# Mutations in a nanobody designed against a MIP18 family-like protein

The target is a MIP18 family-like domain-containing protein from Pseudomonadota.

Target sequence: MIRAEAMSEPENATVCDSIRDALRMIIDPELGRNIVDLGLIYDVSVEDGGIAHVTMTTTTKGCPASEYLKEAVRNCVWYVPGVEYAEVRLTYEPAWTPDMMAG

Starting nanobody, numbered sequentially along the chain: QVQLQESGGGLVQAGGSLRLSCAVSGSSFIILLVDWYRQAPGKQRELVASLKIVGGADYADSVKGRFTITRDNAKNTVYLQMNSLKPEDTAVYYCHAVAMPAGSYGKPYDYWGQGTQVTVSS

In silico complex, binder last:
Amino acid sequence: MIRAEAMSEPENATVCDSIRDALRMIIDPELGRNIVDLGLIYDVSVEDGGIAHVTMTTTTKGCPASEYLKEAVRNCVWYVPGVEYAEVRLTYEPAWTPDMMAG
Amino acid sequence: QVQLQESGGGLVQAGGSLRLSCAVSGSSFIILLVDWYRQAPGKQRELVASLKIVGGADYADSVKGRFTITRDNAKNTVYLQMNSLKPEDTAVYYCHAVAMPAGSYGKPYDYWGQGTQVTVSS
């Protein structure tokens, strides 16, 4: 369910695209591909005031790299134009599968 | 470990142009932001131009329209094109980057170059 605040301004959708573009710079250390193409980014939304919400997963639940990836995502999103603050949520619902990879 | 190396400084007449380069080297890293700062004698270091990971170039009012920051991701190099130079542009120019090196656990660090002198004569 998309929250009304996240969809209230057209510029927020453009900022969401910029967030996804920036996140392609983050490489999963286990598979060596960027985390967007791996399907690890489940959702990106931006509220009024530039509050970004990213929902992500990892390829393996409880993976040692999960905190690294979460922090890398948070810091990366913080530097995207139009983002004032970034909240990142890690979830395994649904669990990641290889079918989620692009291409 | 990320290292920054500036080049392209020198002496130029007012109205002339220079292109500064900042080569970023090291093991695997993600660059979040690259800035150019300058510091004239007796003055505080000031931000001149900033380039974010995607889009977003921003400039100090004093250089807007004259300076352009760009990057070449294949060379991990950021450029500052300085046109219509004025004597008040005389300063040491510093490259600054915020980057996440491999093994940082997603934590970014600040990196600075050694600086390059730009001198604009009238």

All structures and mutational effects described here are computed, not measured.

## Round 1: L33K

Binder residue L33, in CDR1, rests against the target's Y79. Following L33K, the nanobody is predicted to bind about as strongly as before, and the starting design remains the running best. Lysine also contacts Y79, probably because the hydrocarbon part of its side chain can stand in for leucine.

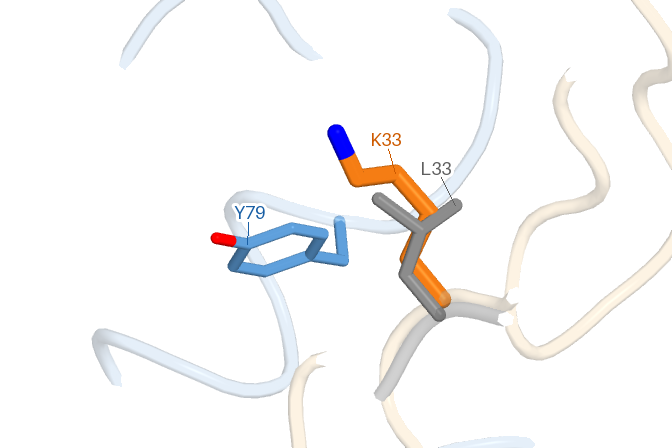
L33K beside target Y79, with the old side chain gray, the new one orange and target residues blue. Only one of the repeated predictions is pictured each time, with dashes for its possible hydrogen bonds; the description keeps to bonds found in a majority of the models.

## Round 2: K52R and G56S

In CDR2, K52 lies against the target's P81, which G56 only grazes. If both mutations are made, predicted binding is better, and the pair is carried forward. R52 keeps the P81 contact, while S56 has no stable partner on the target. Arginine's flat guanidinium group may cover the proline ring better, but this round cannot separate the two mutations.

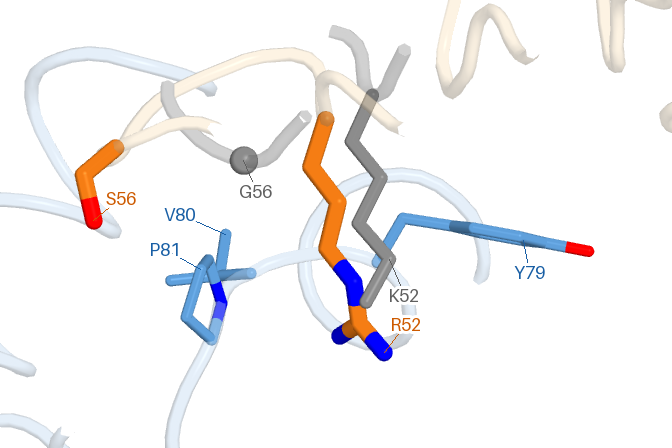
K52R and G56S with target Y79, V80 and P81.

## Round 3: L32P

L32, in CDR1, contacts the target's helical residues C76 and Y79. The L32P variant is expected to bind far more weakly than the running best and is discarded. No reliable pose emerges. Proline shortens the hydrophobic side chain and constrains the backbone, and either could unseat the loop.

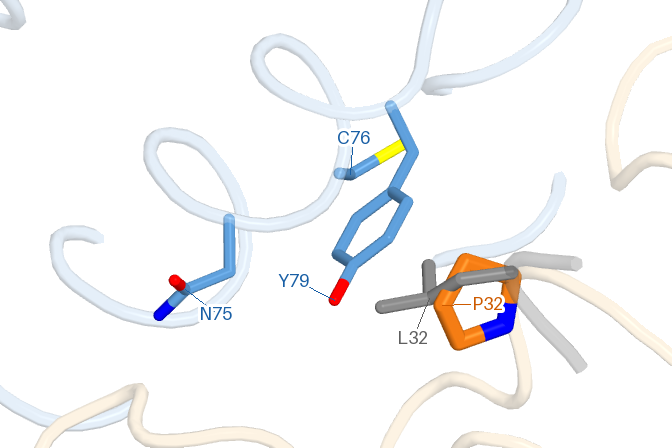
L32P with target N75, C76 and Y79.

## Round 4: I30F

I30, also in CDR1, sits against the target's M25 and I26. The predicted interaction suffers badly with I30F, which is rejected. The variant cannot be placed with confidence, perhaps because a rigid aromatic ring is too large for this nonpolar site.

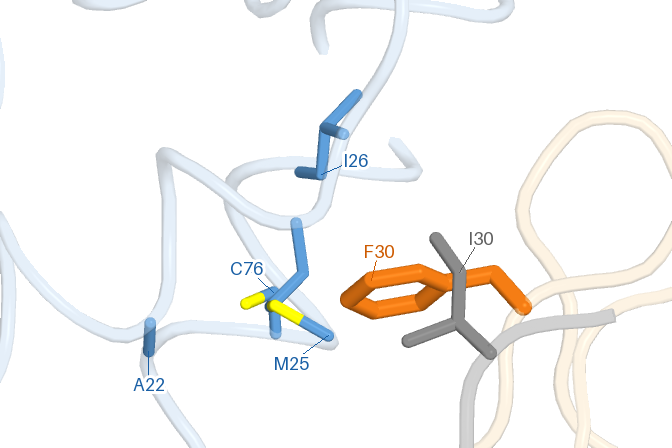
I30F with target A22, M25, I26 and C76.

## Round 5: I53L

I53, in CDR2, meets the target's A22 and M25. Following I53L, the nanobody is predicted to bind much more weakly, so isoleucine stays. The modelled complex becomes uncertain. Since the two residues are isomers, the site appears to depend on shape, particularly isoleucine's branch next to the backbone.

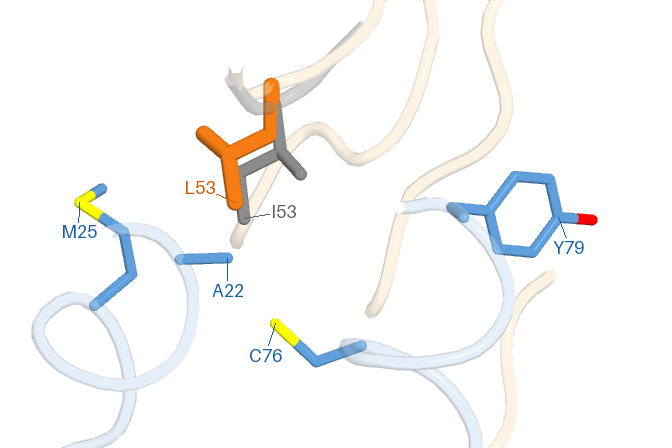
I53L with target A22, M25, C76 and Y79.

## Round 6: L32G and L33I

Both CDR1 leucines touch the target's Y79, and L32 also reaches C76. If L32G and L33I are made, predicted binding is far poorer, and neither is kept. There is no dependable pose. Losing the side chain at position 32 is a plausible cause, although L33I may contribute.

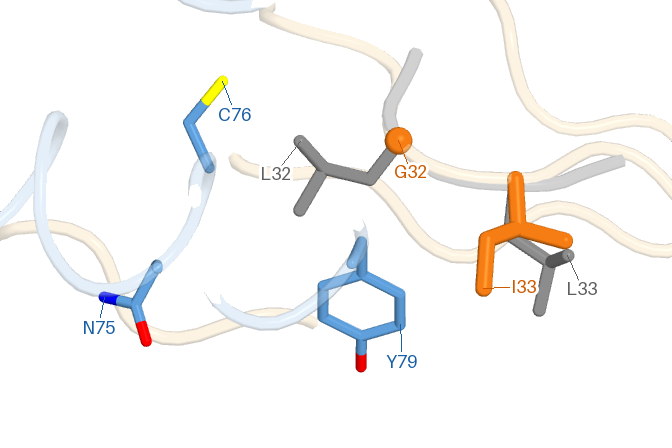
L32G and L33I laid onto the earlier design's pose, with target N75, C76 and Y79.

## Round 7: I30M and P108M

I30 contacts the target's M25 and I26, while P108, in CDR3, rests on the target's N75. The I30M/P108M variant is expected to bind much more weakly than the running best and is dropped. Its placement is unresolved. Flexible methionines replace two conformationally restricted residues, which may loosen either contact.

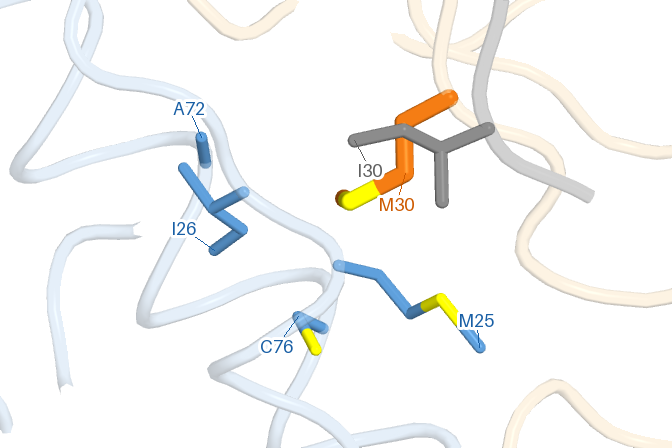
I30M with target M25, I26, A72 and C76.

## Round 8: G55W

G55, in CDR2, brushes the target's P81. The modelled interaction suffers with G55W, so glycine is retained. Tryptophan finds no lasting contact, and the neighbouring V54 loses the target's V80. The loop may need a backbone conformation that glycine adopts most easily.

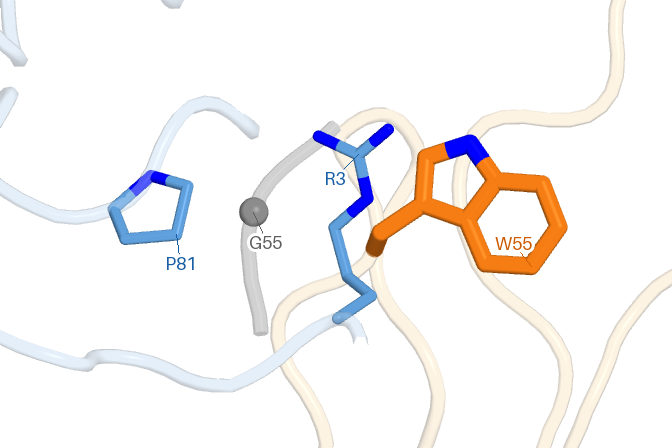
G55W with target R3 and P81.

## Round 9: A57P

A57, in CDR2, has no persistent contact with the target. Following A57P, the nanobody is predicted to bind more strongly, and this variant becomes the running best. Proline makes no persistent contact either, so the contacts do not explain the gain. It may stiffen CDR2 in a useful conformation.

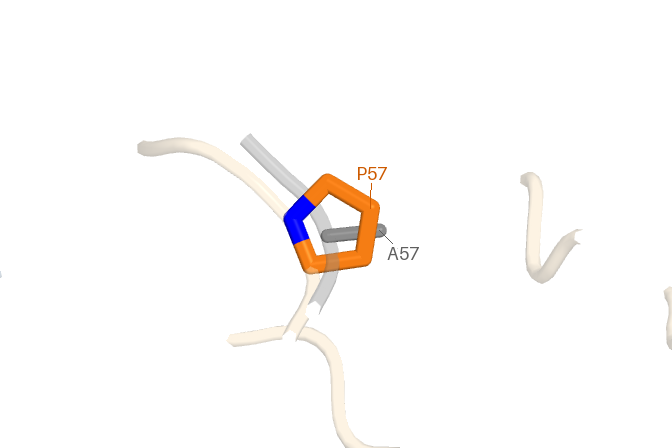
A57P, with no target residue close enough to be drawn.

## Round 10: M100I

M100, in CDR3, lies against the target's helical A72. If M100I is made, predicted binding is far better, and the mutation joins the running best. Isoleucine keeps the A72 contact. Elsewhere, the binder's K107 gains a contact with the target's E71, while I30 loses the target's M25. A compact, branched side chain may seat CDR3 more closely along the helix.

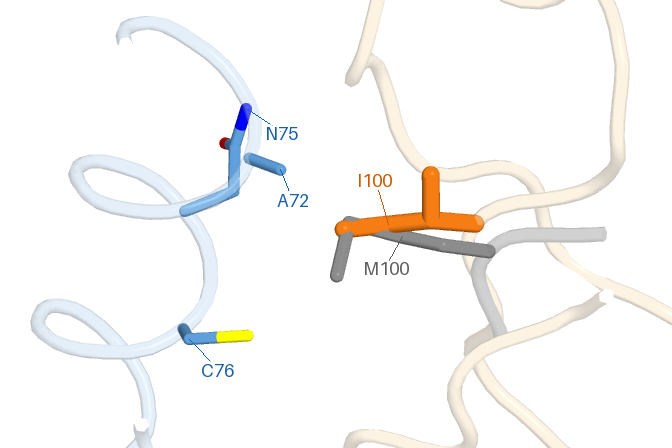
M100I with target A72, N75 and C76.

## Round 11: R52G

The binder's R52 rests on the target's P81. The R52G variant is expected to bind far more weakly than the running best and is set aside. Glycine has no steady contact, although I53 now reaches the target's C76. That addition apparently cannot make up for the lost cover over P81.

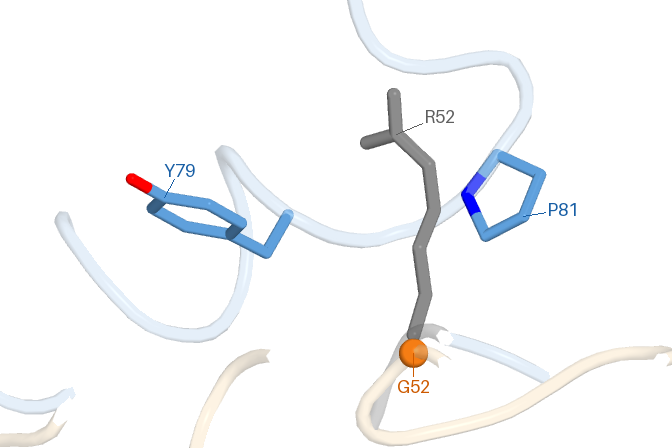
R52G with target Y79 and P81.

## Round 12: G55N

The binder's G55 again starts with only a glancing contact with the target's P81. The predicted interaction suffers with G55N, which is not adopted. Asparagine makes no stable contact, yet I53 gains the target's C76, and V54 and S56 both gain P81. These additions do not explain the decline, but, as with tryptophan, a side chain here may distort the loop.

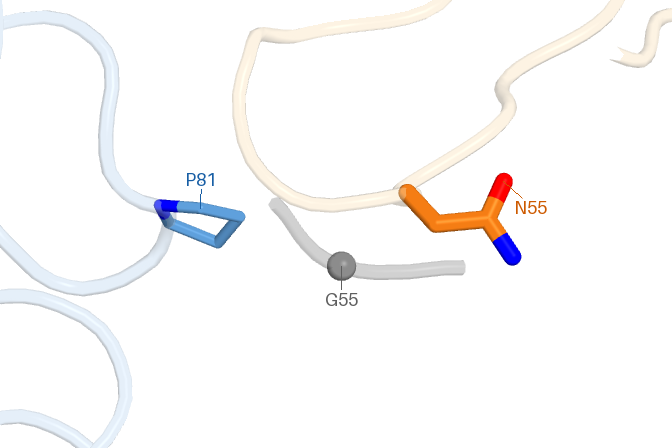
G55N with target P81.

## Round 13: I30T and R52L

In the running best, I30 touches the target's I26 and R52 touches its P81. Following I30T and R52L, the nanobody is predicted to bind much more weakly, and both are rejected. T30 contacts the target's M25 and hydrogen-bonds to its backbone, L52 still meets P81, and K107 loses the target's E71. Reduced hydrophobicity at position 30 or the loss of arginine could be responsible.

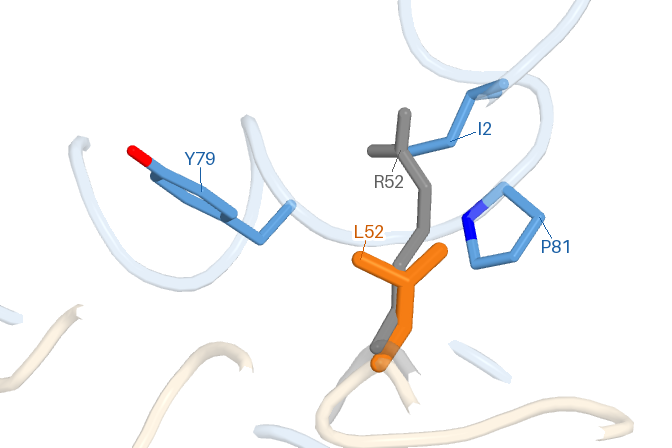
R52L with target I2, Y79 and P81.

## Round 14: R52K

This mutation restores the original lysine where the binder's R52 contacts the target's P81. If R52K is made, predicted binding is poorer, so arginine stays. Lysine now only skims the target's Y79. Because both residues are positive, the comparison points to arginine's reach and flat end, and suggests that K52R contributed to the gain in round 2.

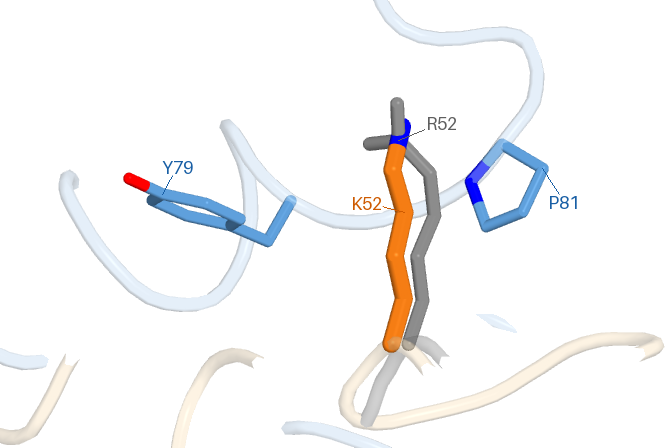
R52K with target Y79 and P81.

## Round 15: V98F

V98, in CDR3, sits against the target's Y79. The V98F variant is expected to bind far more weakly than the running best and is discarded. Phenylalanine still meets Y79 and I53 gains the target's C76, but K107 loses the target's E71. The bulky ring may push CDR3 out of position.

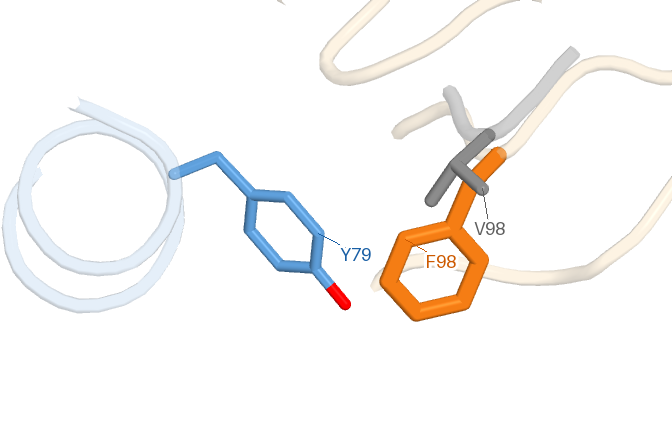
V98F with target Y79.

## Round 16: I53L and G106N

I53 now contacts the target's A22, M25 and Y79, and the backbone of G106, in CDR3, hydrogen-bonds to the target's N75. The predicted interaction suffers severely with I53L and G106N, and neither is kept. No trustworthy pose is found. I53L alone had a similar effect in round 5, so little can be concluded about G106N.

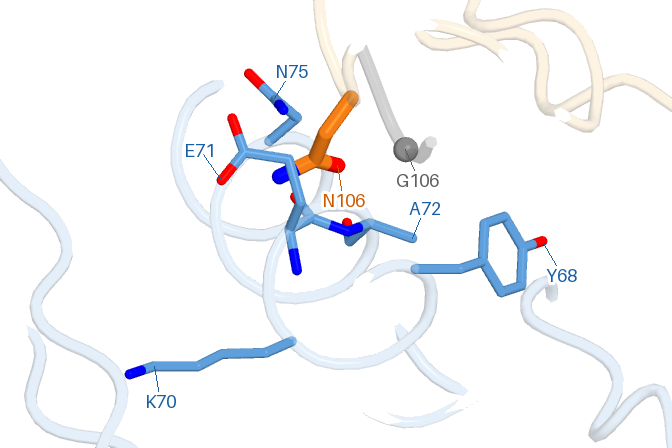
G106N laid onto the earlier design's pose, with target Y68, K70, E71, A72 and N75.

## Round 17: L33G

The binder's L33 leans on the target's Y79. Following L33G, the nanobody is predicted to bind far more weakly, so leucine remains. Glycine merely grazes the target's M1, which V98 now contacts, while I53 loses Y79 and K107 loses the target's E71. Given that lysine was tolerated, this position seems to need enough side chain to support Y79.

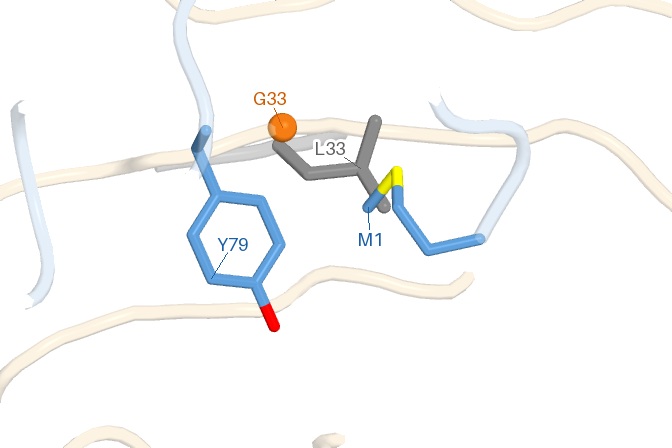
L33G with target M1 and Y79.

## Round 18: V98I

The binder's V98 also contacts the target's Y79. If V98I is made, predicted binding is comparable, and the running best is unchanged. Isoleucine preserves the contact. It shares valine's branching, and its extra carbon apparently fits where a phenyl ring does not.

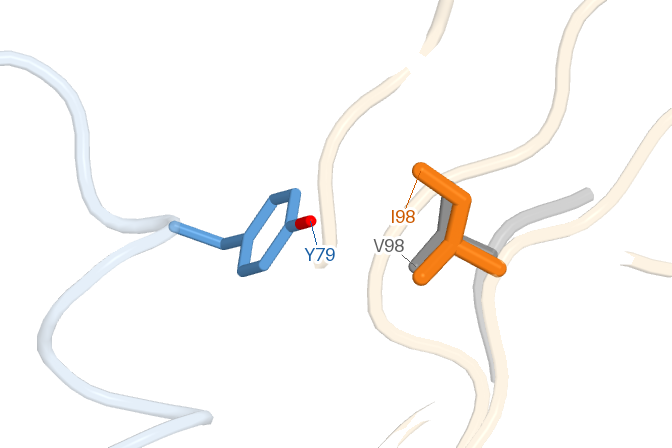
V98I with target Y79.

## Round 19: L32H

The binder's L32 lies against the target's C76 and Y79. The L32H variant is expected to bind much more weakly than the running best and is rejected. The binding pose is again uncertain. A polar ring, like proline earlier, probably cannot reproduce leucine's hydrophobic fit.

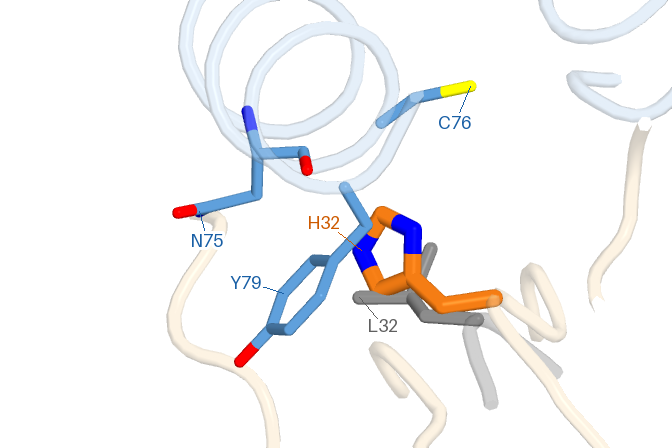
L32H with target N75, C76 and Y79.

## The resulting design

The best design overall carries K52R, G56S, A57P and M100I. It is predicted to bind far more strongly than the starting nanobody, and its interface is modelled with confidence.

Final sequence: QVQLQESGGGLVQAGGSLRLSCAVSGSSFIILLVDWYRQAPGKQRELVASLRIVGSPDYADSVKGRFTITRDNAKNTVYLQMNSLKPEDTAVYYCHAVAIPAGSYGKPYDYWGQGTQVTVSS

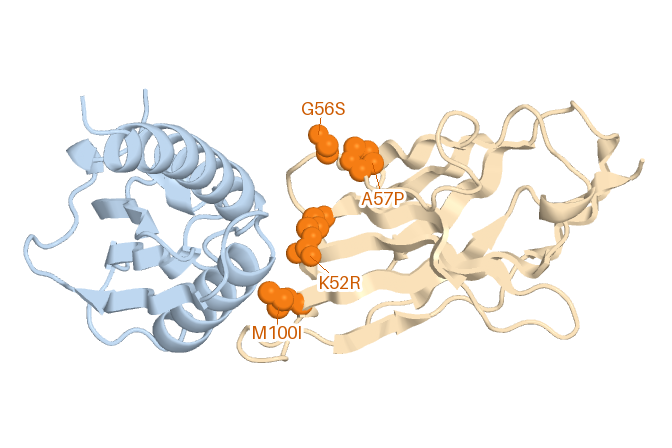
The final complex, with the target pale blue, the binder pale orange and the side chains that differ from the start as orange spheres.

## What the predictions favor

The predictions favor closely fitted aliphatic side chains against the target's helices. Target Y79 is central, meeting binder residues L32, L33, I53 and V98. Leucine is preferred at position 32 and isoleucine at 30 and 53, where even the isomer leucine is disfavored. Position 33 accepts leucine or lysine, and position 98 accepts valine or isoleucine.

In CDR3, isoleucine at 100, against target A72, gives the largest predicted gain. G106 and P108 meet target N75, and K107 meets E71, although none was changed alone. In CDR2, the predictions favor arginine at 52 against target P81, glycine at 55 and proline at 57. V54 contacts target S18, D21, A22 and V80, but was never varied.

The substitutions to avoid are phenylalanine at 30 or 98, proline or histidine at 32, glycine at 33 or 52, and tryptophan or asparagine at 55. Several variants gain contacts yet lose predicted affinity, which suggests that side-chain fit and loop shape matter more here than additional contacts.